Engineer: The target is the His-Xaa-Ser system protein HxsD from Bacteroidales, and the binder is a nanobody, each numbered sequentially along its own chain.

Target sequence: MTDFRKIAENFIRFSVDTQIYNDTVISKVLYWLTDSYLISRNTSTDTIQSIELKKKEGIFIQEEIDQLERKLNQDFIDYKVRDIVGQETHNIRDILYVKAFANNDEFEDYMLTGE

Starting binder sequence: QVQLQESGGGLVQAGGSLRLSCAASGSTFGINVMGWYRQAPGKEREFVAGITYLGTTYYADSVKGRFTISRDNAKNTVYLQMNSLKPEDTAVYYCAVGYVIVIGLRSLGEEDMDYWGQGTQVTVSS

Computed backbone of the complex, before any changes:
Amino acid sequence: MTDFRKIAENFIRFSVDTQIYNDTVISKVLYWLTDSYLISRNTSTDTIQSIELKKKEGIFIQEEIDQLERKLNQDFIDYKVRDIVGQETHNIRDILYVKAFANNDEFEDYMLTGE
Amino acid sequence: QVQLQESGGGLVQAGGSLRLSCAASGSTFGINVMGWYRQAPGKEREFVAGITYLGTTYYADSVKGRFTISRDNAKNTVYLQMNSLKPEDTAVYYCAVGYVIVIGLRSLGEEDMDYWGQGTQVTVSS
């Protein structure tokens, strides 16, 4: 019998800083894990989200844990960068759209109301 | 099921150095996070430093540049090198470990830790 019984045997928990990774980023990273794991999301604190991944069969071995940690760190960074780029280009697209159609102050008011 | 043995505490003059060690034994497989917390008299316990199995490190702002955390995964041992010690570093230092993987945290919360040591006293005289 191995030393990693009940608590860590068939699931791992990871904690995400929600001040760095917003809910959109978390949801996108988790989407790709749903094929392999049963996923539970829990709020740990106002700034920390706790996520549990349960293997559908078997127990974790250290190599799997290491690979999962590397994958999670890579995916969170990748989707964070995509989210930043999307936000920056979204504002530019909105400004260009308003400039293309704006010929009075009412279009500027529309932009300012945050639609 | 996990036992933590801290060592290396003691009395030191301000500006001095100490190296804390904490060895984990028992059900150590899957331990990911290892770290140090401290509690001064009359204060709440606070995070000092943490390290993941893969070597990512975290430090409280009050110790950045002065303290260095490291680990030896083969020995399940975490180390805290404390340099340029100040009287305000005086506290009981607790080793803690957990199985959790941490993503993007600036510090490790106590809720991320599954096992705690009994603590070792560090006293910095002026």

The structures and binding effects we discuss are all computed, and however plausible they look, none has been measured. First candidate: Y53T, in CDR2. Good or bad for predicted binding?

Analyst: Neither; it is predicted to rank about level with the starting design, which stays the incumbent. The binder's Tyr53 packs on the target's Gln62 and Asp66, while Thr53 only grazes them. Tyr99 in CDR3 also loses its packing on the target's Ala8. Since so little changes in the ranking, I infer that the tyrosine ring's contact is worth little here.

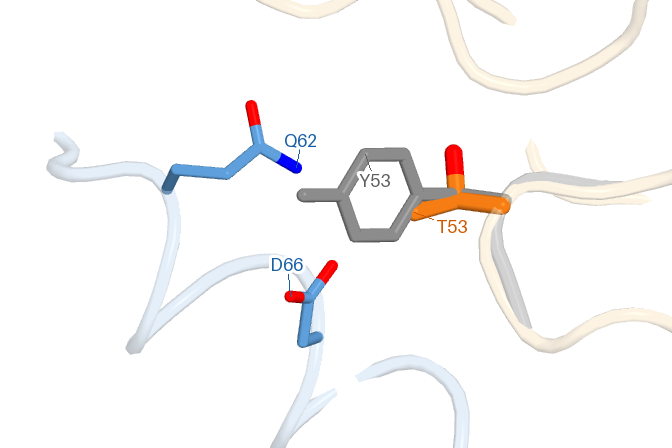
Close-up of Y53T, with the old side chain in gray, the new one in orange and the target's Gln62 and Asp66 in blue. In every panel, a dashed line is a polar contact in that particular model; the text goes by what most predictions agree on, which may be fewer bonds.

Engineer: Next, S27N in CDR1, with Tyr53 back in place. Characterise the predicted binding outcome.

Analyst: Essentially unchanged, so the incumbent stands. Ser27 has no lasting contact with the target, and neither does Asn27. The one recorded loss is again Tyr99's packing on the target's Ala8. Swapping one small polar side chain for another away from the contact surface would be expected to matter little.

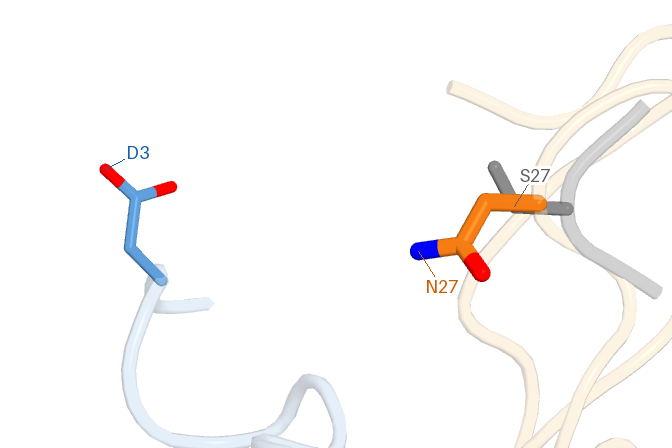
Close-up of S27N, with the target's Asp3 drawn.

Engineer: Now three CDR3 mutations together: Y99F/E111D/D114I. Any predicted binding penalty?

Analyst: Yes, a large one, and the incumbent is kept. In the incumbent, Tyr99 packs on the target's Ala8, Glu111 lightly touches Arg13, Ser44, Thr45 and Ile48, and Asp114 forms a salt bridge with Arg13. For the candidate, the model can't place any of the three new side chains with confidence, so there are no new contacts to compare. Isoleucine has no charge to offer Arg13, which may contribute, but the three changes can't be separated.

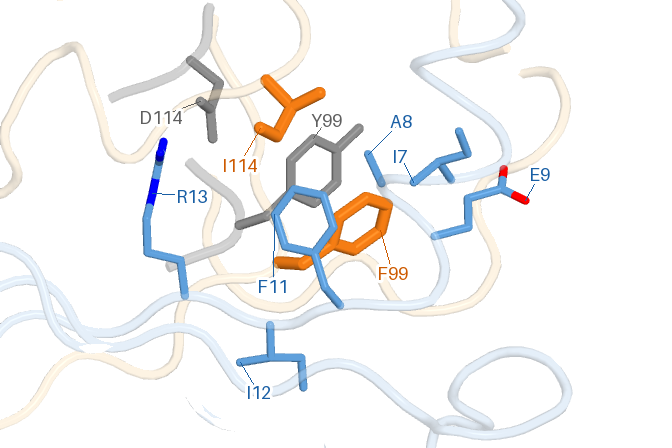
Close-up of Y99F and D114I, with the target's Ile7, Ala8, Glu9, Phe11, Ile12 and Arg13 drawn.

Engineer: Back to position 53, this time with Y53S. If I introduce it, does predicted binding go down?

Analyst: No, it is expected to hold steady, and the incumbent is unchanged. Tyr53's packing on the target's Gln62 and Asp66 goes, and Ser53 makes a hydrogen bond to Glu69 instead. Tyr99 loses Ala8 here too. A plausible reading is that the small polar contact roughly offsets the lost packing.

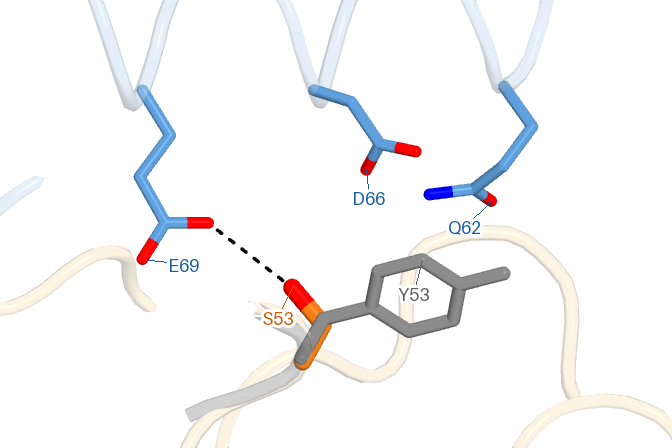
Close-up of Y53S, with the target's Gln62, Asp66 and Glu69 drawn.

Engineer: Same position, opposite size: Y53R. What happens to binding of the target when the binder carries it?

Analyst: Binding probably improves, and by a large margin, so Y53R is carried forward in a new incumbent. Arg53 keeps the packing on the target's Gln62 and Asp66 and adds a salt bridge with Asp66. That comes despite the loss of Tyr99's packing on Ala8 and of Asp112's hydrogen bond to Ser15. The likely reason is charge: a positive side chain now faces an acidic one, which tyrosine, threonine and serine can't match.

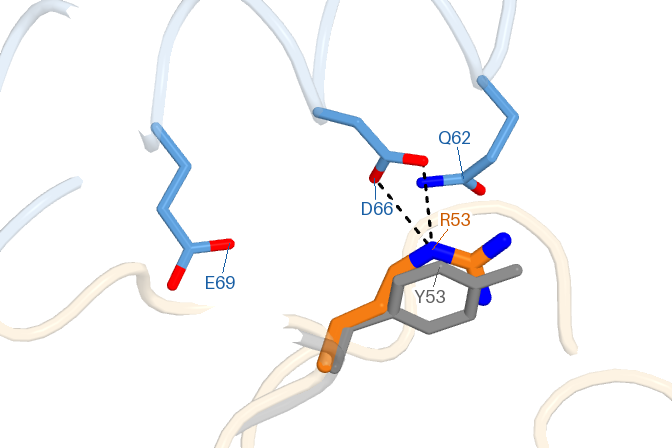
Close-up of Y53R, with the target's Gln62, Asp66 and Glu69 drawn.

Engineer: With Arg53 in place, try F29W in CDR1 together with L54P in CDR2. Good or bad for predicted binding?

Analyst: Bad, and severely so; the incumbent stays. Phe29 packs on the target's Ala8, Phe60, Ile61, Gln62 and Ile65. Trp29 keeps Ala8 and Phe60 and picks up Ile7, but lets go of the rest. Leu54 packs on Glu69 and Arg70, whereas Pro54 keeps only Glu69. Arg53's packing on Asp66 is lost as well. Tryptophan may simply be too large for the patch that holds phenylalanine, though this pair can't say how much each mutation costs.

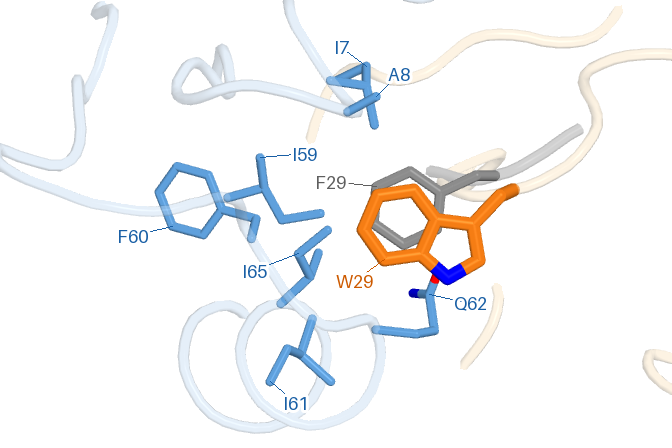
Close-up of F29W, with the target's Ile7, Ala8, Ile59, Phe60, Ile61, Gln62 and Ile65 drawn.

Engineer: Next is R53S/I103P, the second of these in CDR3. Characterise the predicted outcome.

Analyst: Strongly impaired, so both residues stay as they were. Ser53 gives up the salt bridge with the target's Asp66 for a hydrogen bond to Glu69. Ile103's backbone hydrogen-bonds with the backbone of Ser15 and Asp17, and its side chain packs on Val16, Tyr21, Leu72, Asn73 and Phe76. Pro103 loses those backbone bonds and packs only on Phe14, Leu72 and Phe76. A new hydrogen bond from the binder's Arg106 to Ser15 doesn't make up for it. Proline is poorly suited to backbone pairing, which probably hurts, but losing Arg53's charge may hurt too.

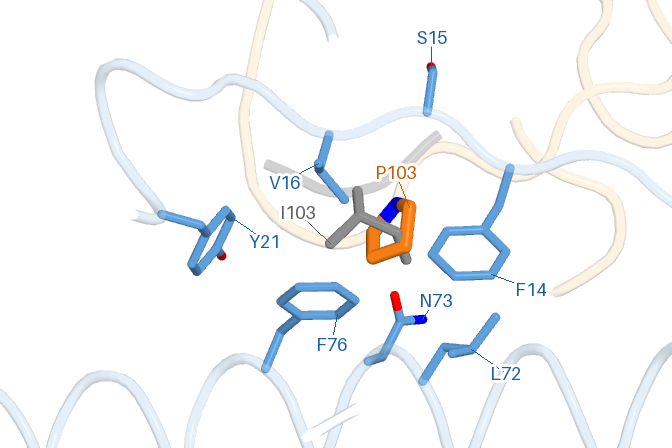
Close-up of I103P, with the target's Phe14, Ser15, Val16, Tyr21, Leu72, Asn73 and Phe76 drawn.

Engineer: A candidate with R53K, I101T and G104N, the last two in CDR3. Any predicted binding penalty?

Analyst: Yes, a heavy one, and the incumbent holds. Before the change, Arg53 has its salt bridge with the target's Asp66. Ile101 pairs through its backbone with Arg13 and Ser15 and packs on Phe14 and Glu69, while Gly104 only brushes Asp17, Ile20 and Tyr21. None of the replacements is positioned reliably by the model, so the contacts can't explain the drop. Threonine is smaller and more polar than isoleucine, which may suit Phe14 less well. Lysine keeps the positive charge, so this result doesn't show that lysine itself fails at 53.

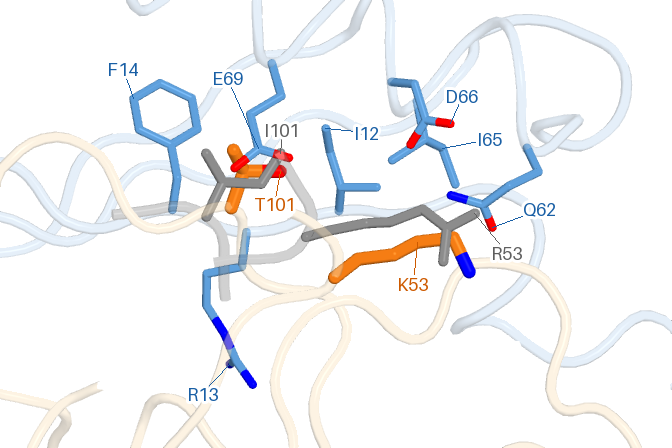
Close-up of I101T and R53K, with the target's Ile12, Arg13, Phe14, Gln62, Ile65, Asp66 and Glu69 drawn.

Engineer: Now L54F in CDR2 with R106K in CDR3. So if I introduce both, does predicted binding go down?

Analyst: Yes, it drops a long way, and the incumbent remains. Phe54 keeps Leu54's packing on the target's Glu69 and Arg70 and even adds Asp66. Meanwhile the neighbouring Arg53 loses its own packing on Asp66. Arg106 has only a glancing contact with Asp17, and Lys106 has nothing lasting. The larger ring may crowd Arg53, but these contacts don't fully account for so big a fall.

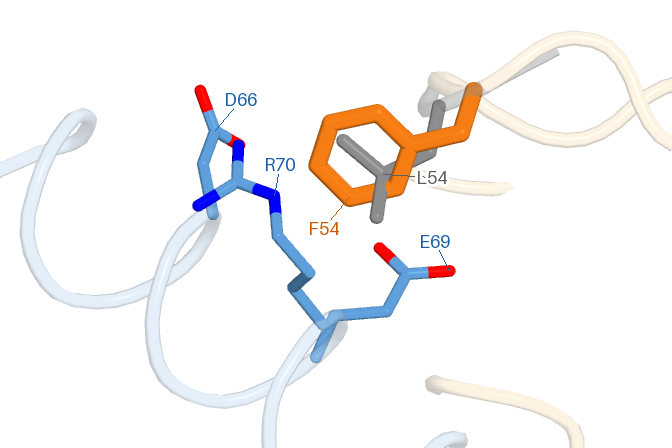
Close-up of L54F, with the target's Asp66, Glu69 and Arg70 drawn.

Engineer: Here is a single change at the CDR1 position: F29P. What happens to binding of the target?

Analyst: Binding probably deteriorates, plainly though not as drastically as in the last few candidates, and Phe29 is retained. Phe29 packs on the target's Ala8, Phe60, Ile61, Gln62 and Ile65; Pro29 just skims Gln62. With nothing else altered, the loss belongs to this mutation. The likely cause is the missing aromatic ring, which had covered a largely greasy patch.

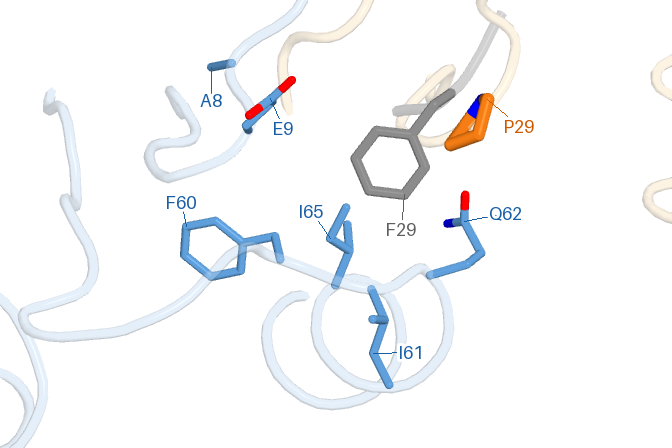
Close-up of F29P, with the target's Ala8, Glu9, Phe60, Ile61, Gln62 and Ile65 drawn.

Engineer: Two leucines in CDR3: V102L/D112L. Good or bad for predicted binding?

Analyst: Good, a plain improvement, and both leucines join Arg53 in the new incumbent. The mutated positions themselves hardly change: residue 102 lightly touches the target's Ser15 and Asn73 before and after, and residue 112 lightly touches Ser15. The difference shows up nearby, where the binder's Leu105 gains packing on Ser15 and Val16, while Asn32 loses its hydrogen bond to Glu69. More greasy surface in the loop may help it settle, but the contacts don't show which leucine matters.

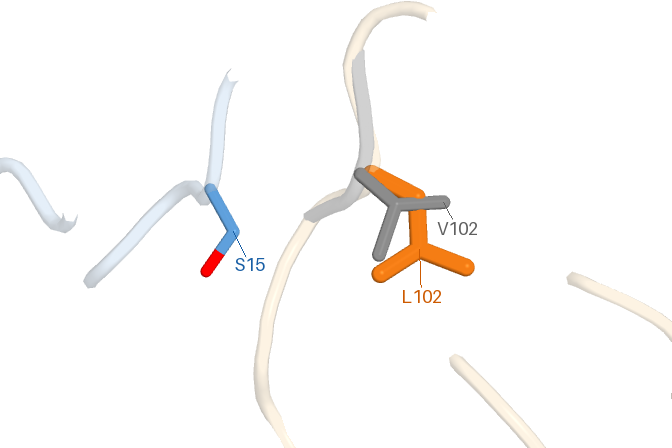
Close-up of V102L, with the target's Ser15 drawn.

Engineer: On that background, R53W with D114E. Characterise the predicted outcome.

Analyst: Badly impaired, so Arg53 and Asp114 stay. Trp53 still packs on the target's Gln62 but replaces the salt bridge with Asp66 by a hydrogen bond. Glu114 keeps the salt bridge with Arg13, adds one with Arg5, and packs on Phe4 instead of Lys6. Tyr99 loses its packing on Lys6. The loss of positive charge beside Asp66 is a reasonable suspect, and the extra salt bridge from Glu114 evidently doesn't compensate.

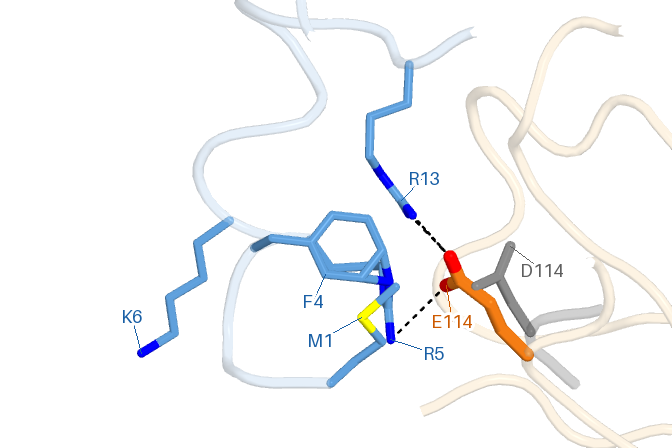
Close-up of D114E, with the target's Met1, Phe4, Arg5, Lys6 and Arg13 drawn.

Engineer: Three at once: L54I in CDR2, plus V100T and L108I in CDR3. Any predicted binding penalty?

Analyst: None; it's a clear gain, and all three are carried forward. Val100 packs on the target's Arg13, Phe14 and Ser15. Thr100 keeps Arg13 and hydrogen-bonds to Ser15, both to its backbone and to its side chain. Ile54 holds on to Glu69 and Arg70 and adds Asp66. Residue 108 has no lasting contact either way. Elsewhere, the binder's Thr52 gains a hydrogen bond to Glu69 and Glu111 packs on Thr45, while Leu105 loses Ser15. Threonine's polar group probably suits Ser15 better than valine did, though the trio can't be untangled.

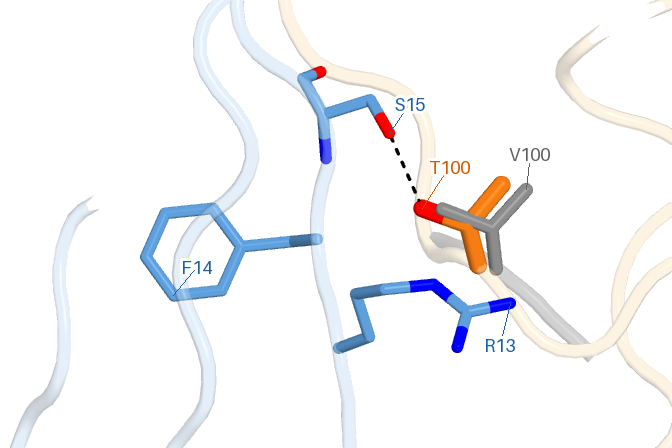
Close-up of V100T, with the target's Arg13, Phe14 and Ser15 drawn.

Engineer: One large substitution in CDR3: I101W. If I introduce it, does predicted binding go down?

Analyst: Yes, it falls sharply, and Ile101 stays. Oddly, Trp101 touches more of the target: it keeps Phe14, Glu69 and the backbone pairing with Arg13 and Ser15, and adds Ile12, Ile65, Leu68 and Leu72. But Thr52 loses its hydrogen bond to Glu69, and both Arg53 and Ile54 lose their packing on Asp66. I infer that tryptophan's bulk disturbs the CDR2 contacts next door.

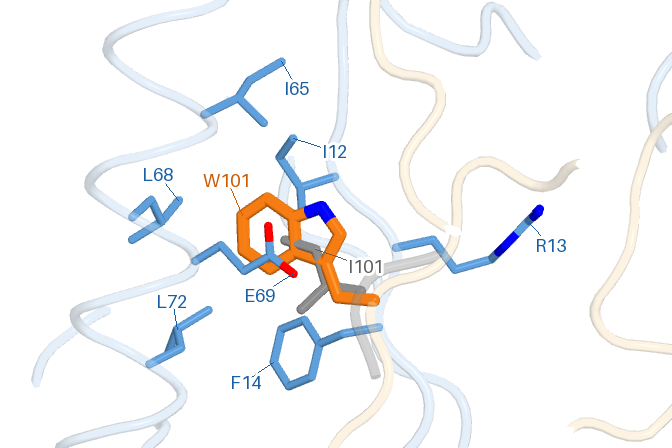
Close-up of I101W, with the target's Ile12, Arg13, Phe14, Ile65, Leu68, Glu69 and Leu72 drawn.

Engineer: Y99F in CDR3, on its own this time. What happens to binding of the target?

Analyst: Binding probably stays level, and the incumbent keeps Tyr99. Both Tyr99 and Phe99 make only slight contact with the target's Arg13. The two side chains are similar in size and both aromatic, so a residue at the edge of the interface would be expected to tolerate the swap.

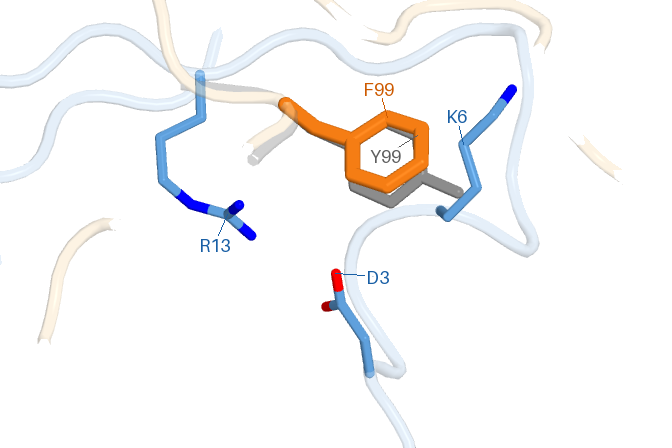
Close-up of Y99F, with the target's Asp3, Lys6 and Arg13 drawn.

Engineer: And F29Y/L102F/R106S, one mutation in CDR1 and two in CDR3. Good or bad for predicted binding?

Analyst: Bad, by a wide margin; the incumbent is unchanged. Phe29 packs on the target's Glu9, Phe60, Ile61, Gln62 and Ile65. Tyr29 packs on Phe4 and Ala8 instead, with a hydrogen bond to the backbone of Phe60. Residue 102 still only grazes Ser15 and Asn73, and Ser106 loses a faint contact with Ile20. Thr100 gives up its hydrogen bonds to Ser15 and packs on Phe14, while Ile103 lets go of Phe14. Tyrosine's added polarity may fit the greasy patch poorly, but the three mutations aren't separated.

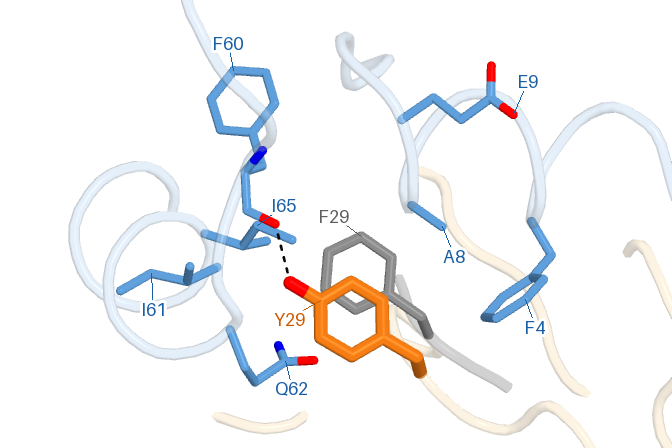
Close-up of F29Y, with the target's Phe4, Ala8, Glu9, Phe60, Ile61, Gln62 and Ile65 drawn.

Engineer: So which design ends up best?

Analyst: The one carrying Y53R, V102L/D112L and L54I/V100T/L108I. It is predicted to bind far better than the starting design, and the model is confident of its interface.

Final binder sequence: QVQLQESGGGLVQAGGSLRLSCAASGSTFGINVMGWYRQAPGKEREFVAGITRIGTTYYADSVKGRFTISRDNAKNTVYLQMNSLKPEDTAVYYCAVGYTILIGLRSIGEELMDYWGQGTQVTVSS

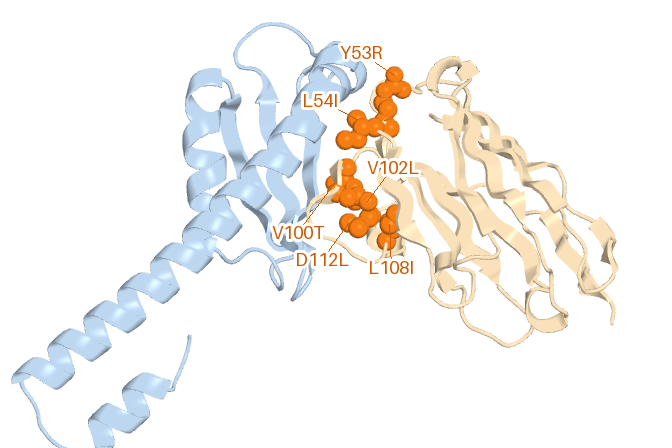
The whole final complex, with the target in pale blue, the binder in pale orange and the side chains that differ from the start shown as orange spheres.

Engineer: What does this target want from a binder, then?

Analyst: The predictions favor a positive charge at binder position 53, facing the target's Asp66. Arginine is the clearest single gain; tyrosine, threonine and serine are level with one another, and lysine remains unresolved. Next door, position 54 seems to want a mid-sized greasy residue such as leucine or isoleucine against Glu69 and Arg70. Phenylalanine and proline there both came in failing pairs, so the doubt stays.

Position 29 wants phenylalanine, over the patch around Phe60, Ile61 and Ile65. Proline is worse by itself, and tryptophan and tyrosine appear only in losing combinations.

In CDR3, isoleucines at 101 and 103 pair through their backbones with the target's strand from Arg13 to Asp17, while their side chains cover greasy neighbours such as Phe14. Tryptophan at 101 is predicted to be costly even alone, and proline at 103 looks risky. Threonine at 100 suits Ser15, and an acid at 114 answers Arg13, though neither was tested in isolation. Positions 27 and 99 look tolerant of similar side chains.

What to avoid, then, is losing the charge at 53, forcing bulk in at 101, or stripping the aromatic ring from 29. Counting contacts alone is also a poor guide: the tryptophan at 101 touches more of the target and is still predicted to bind far worse.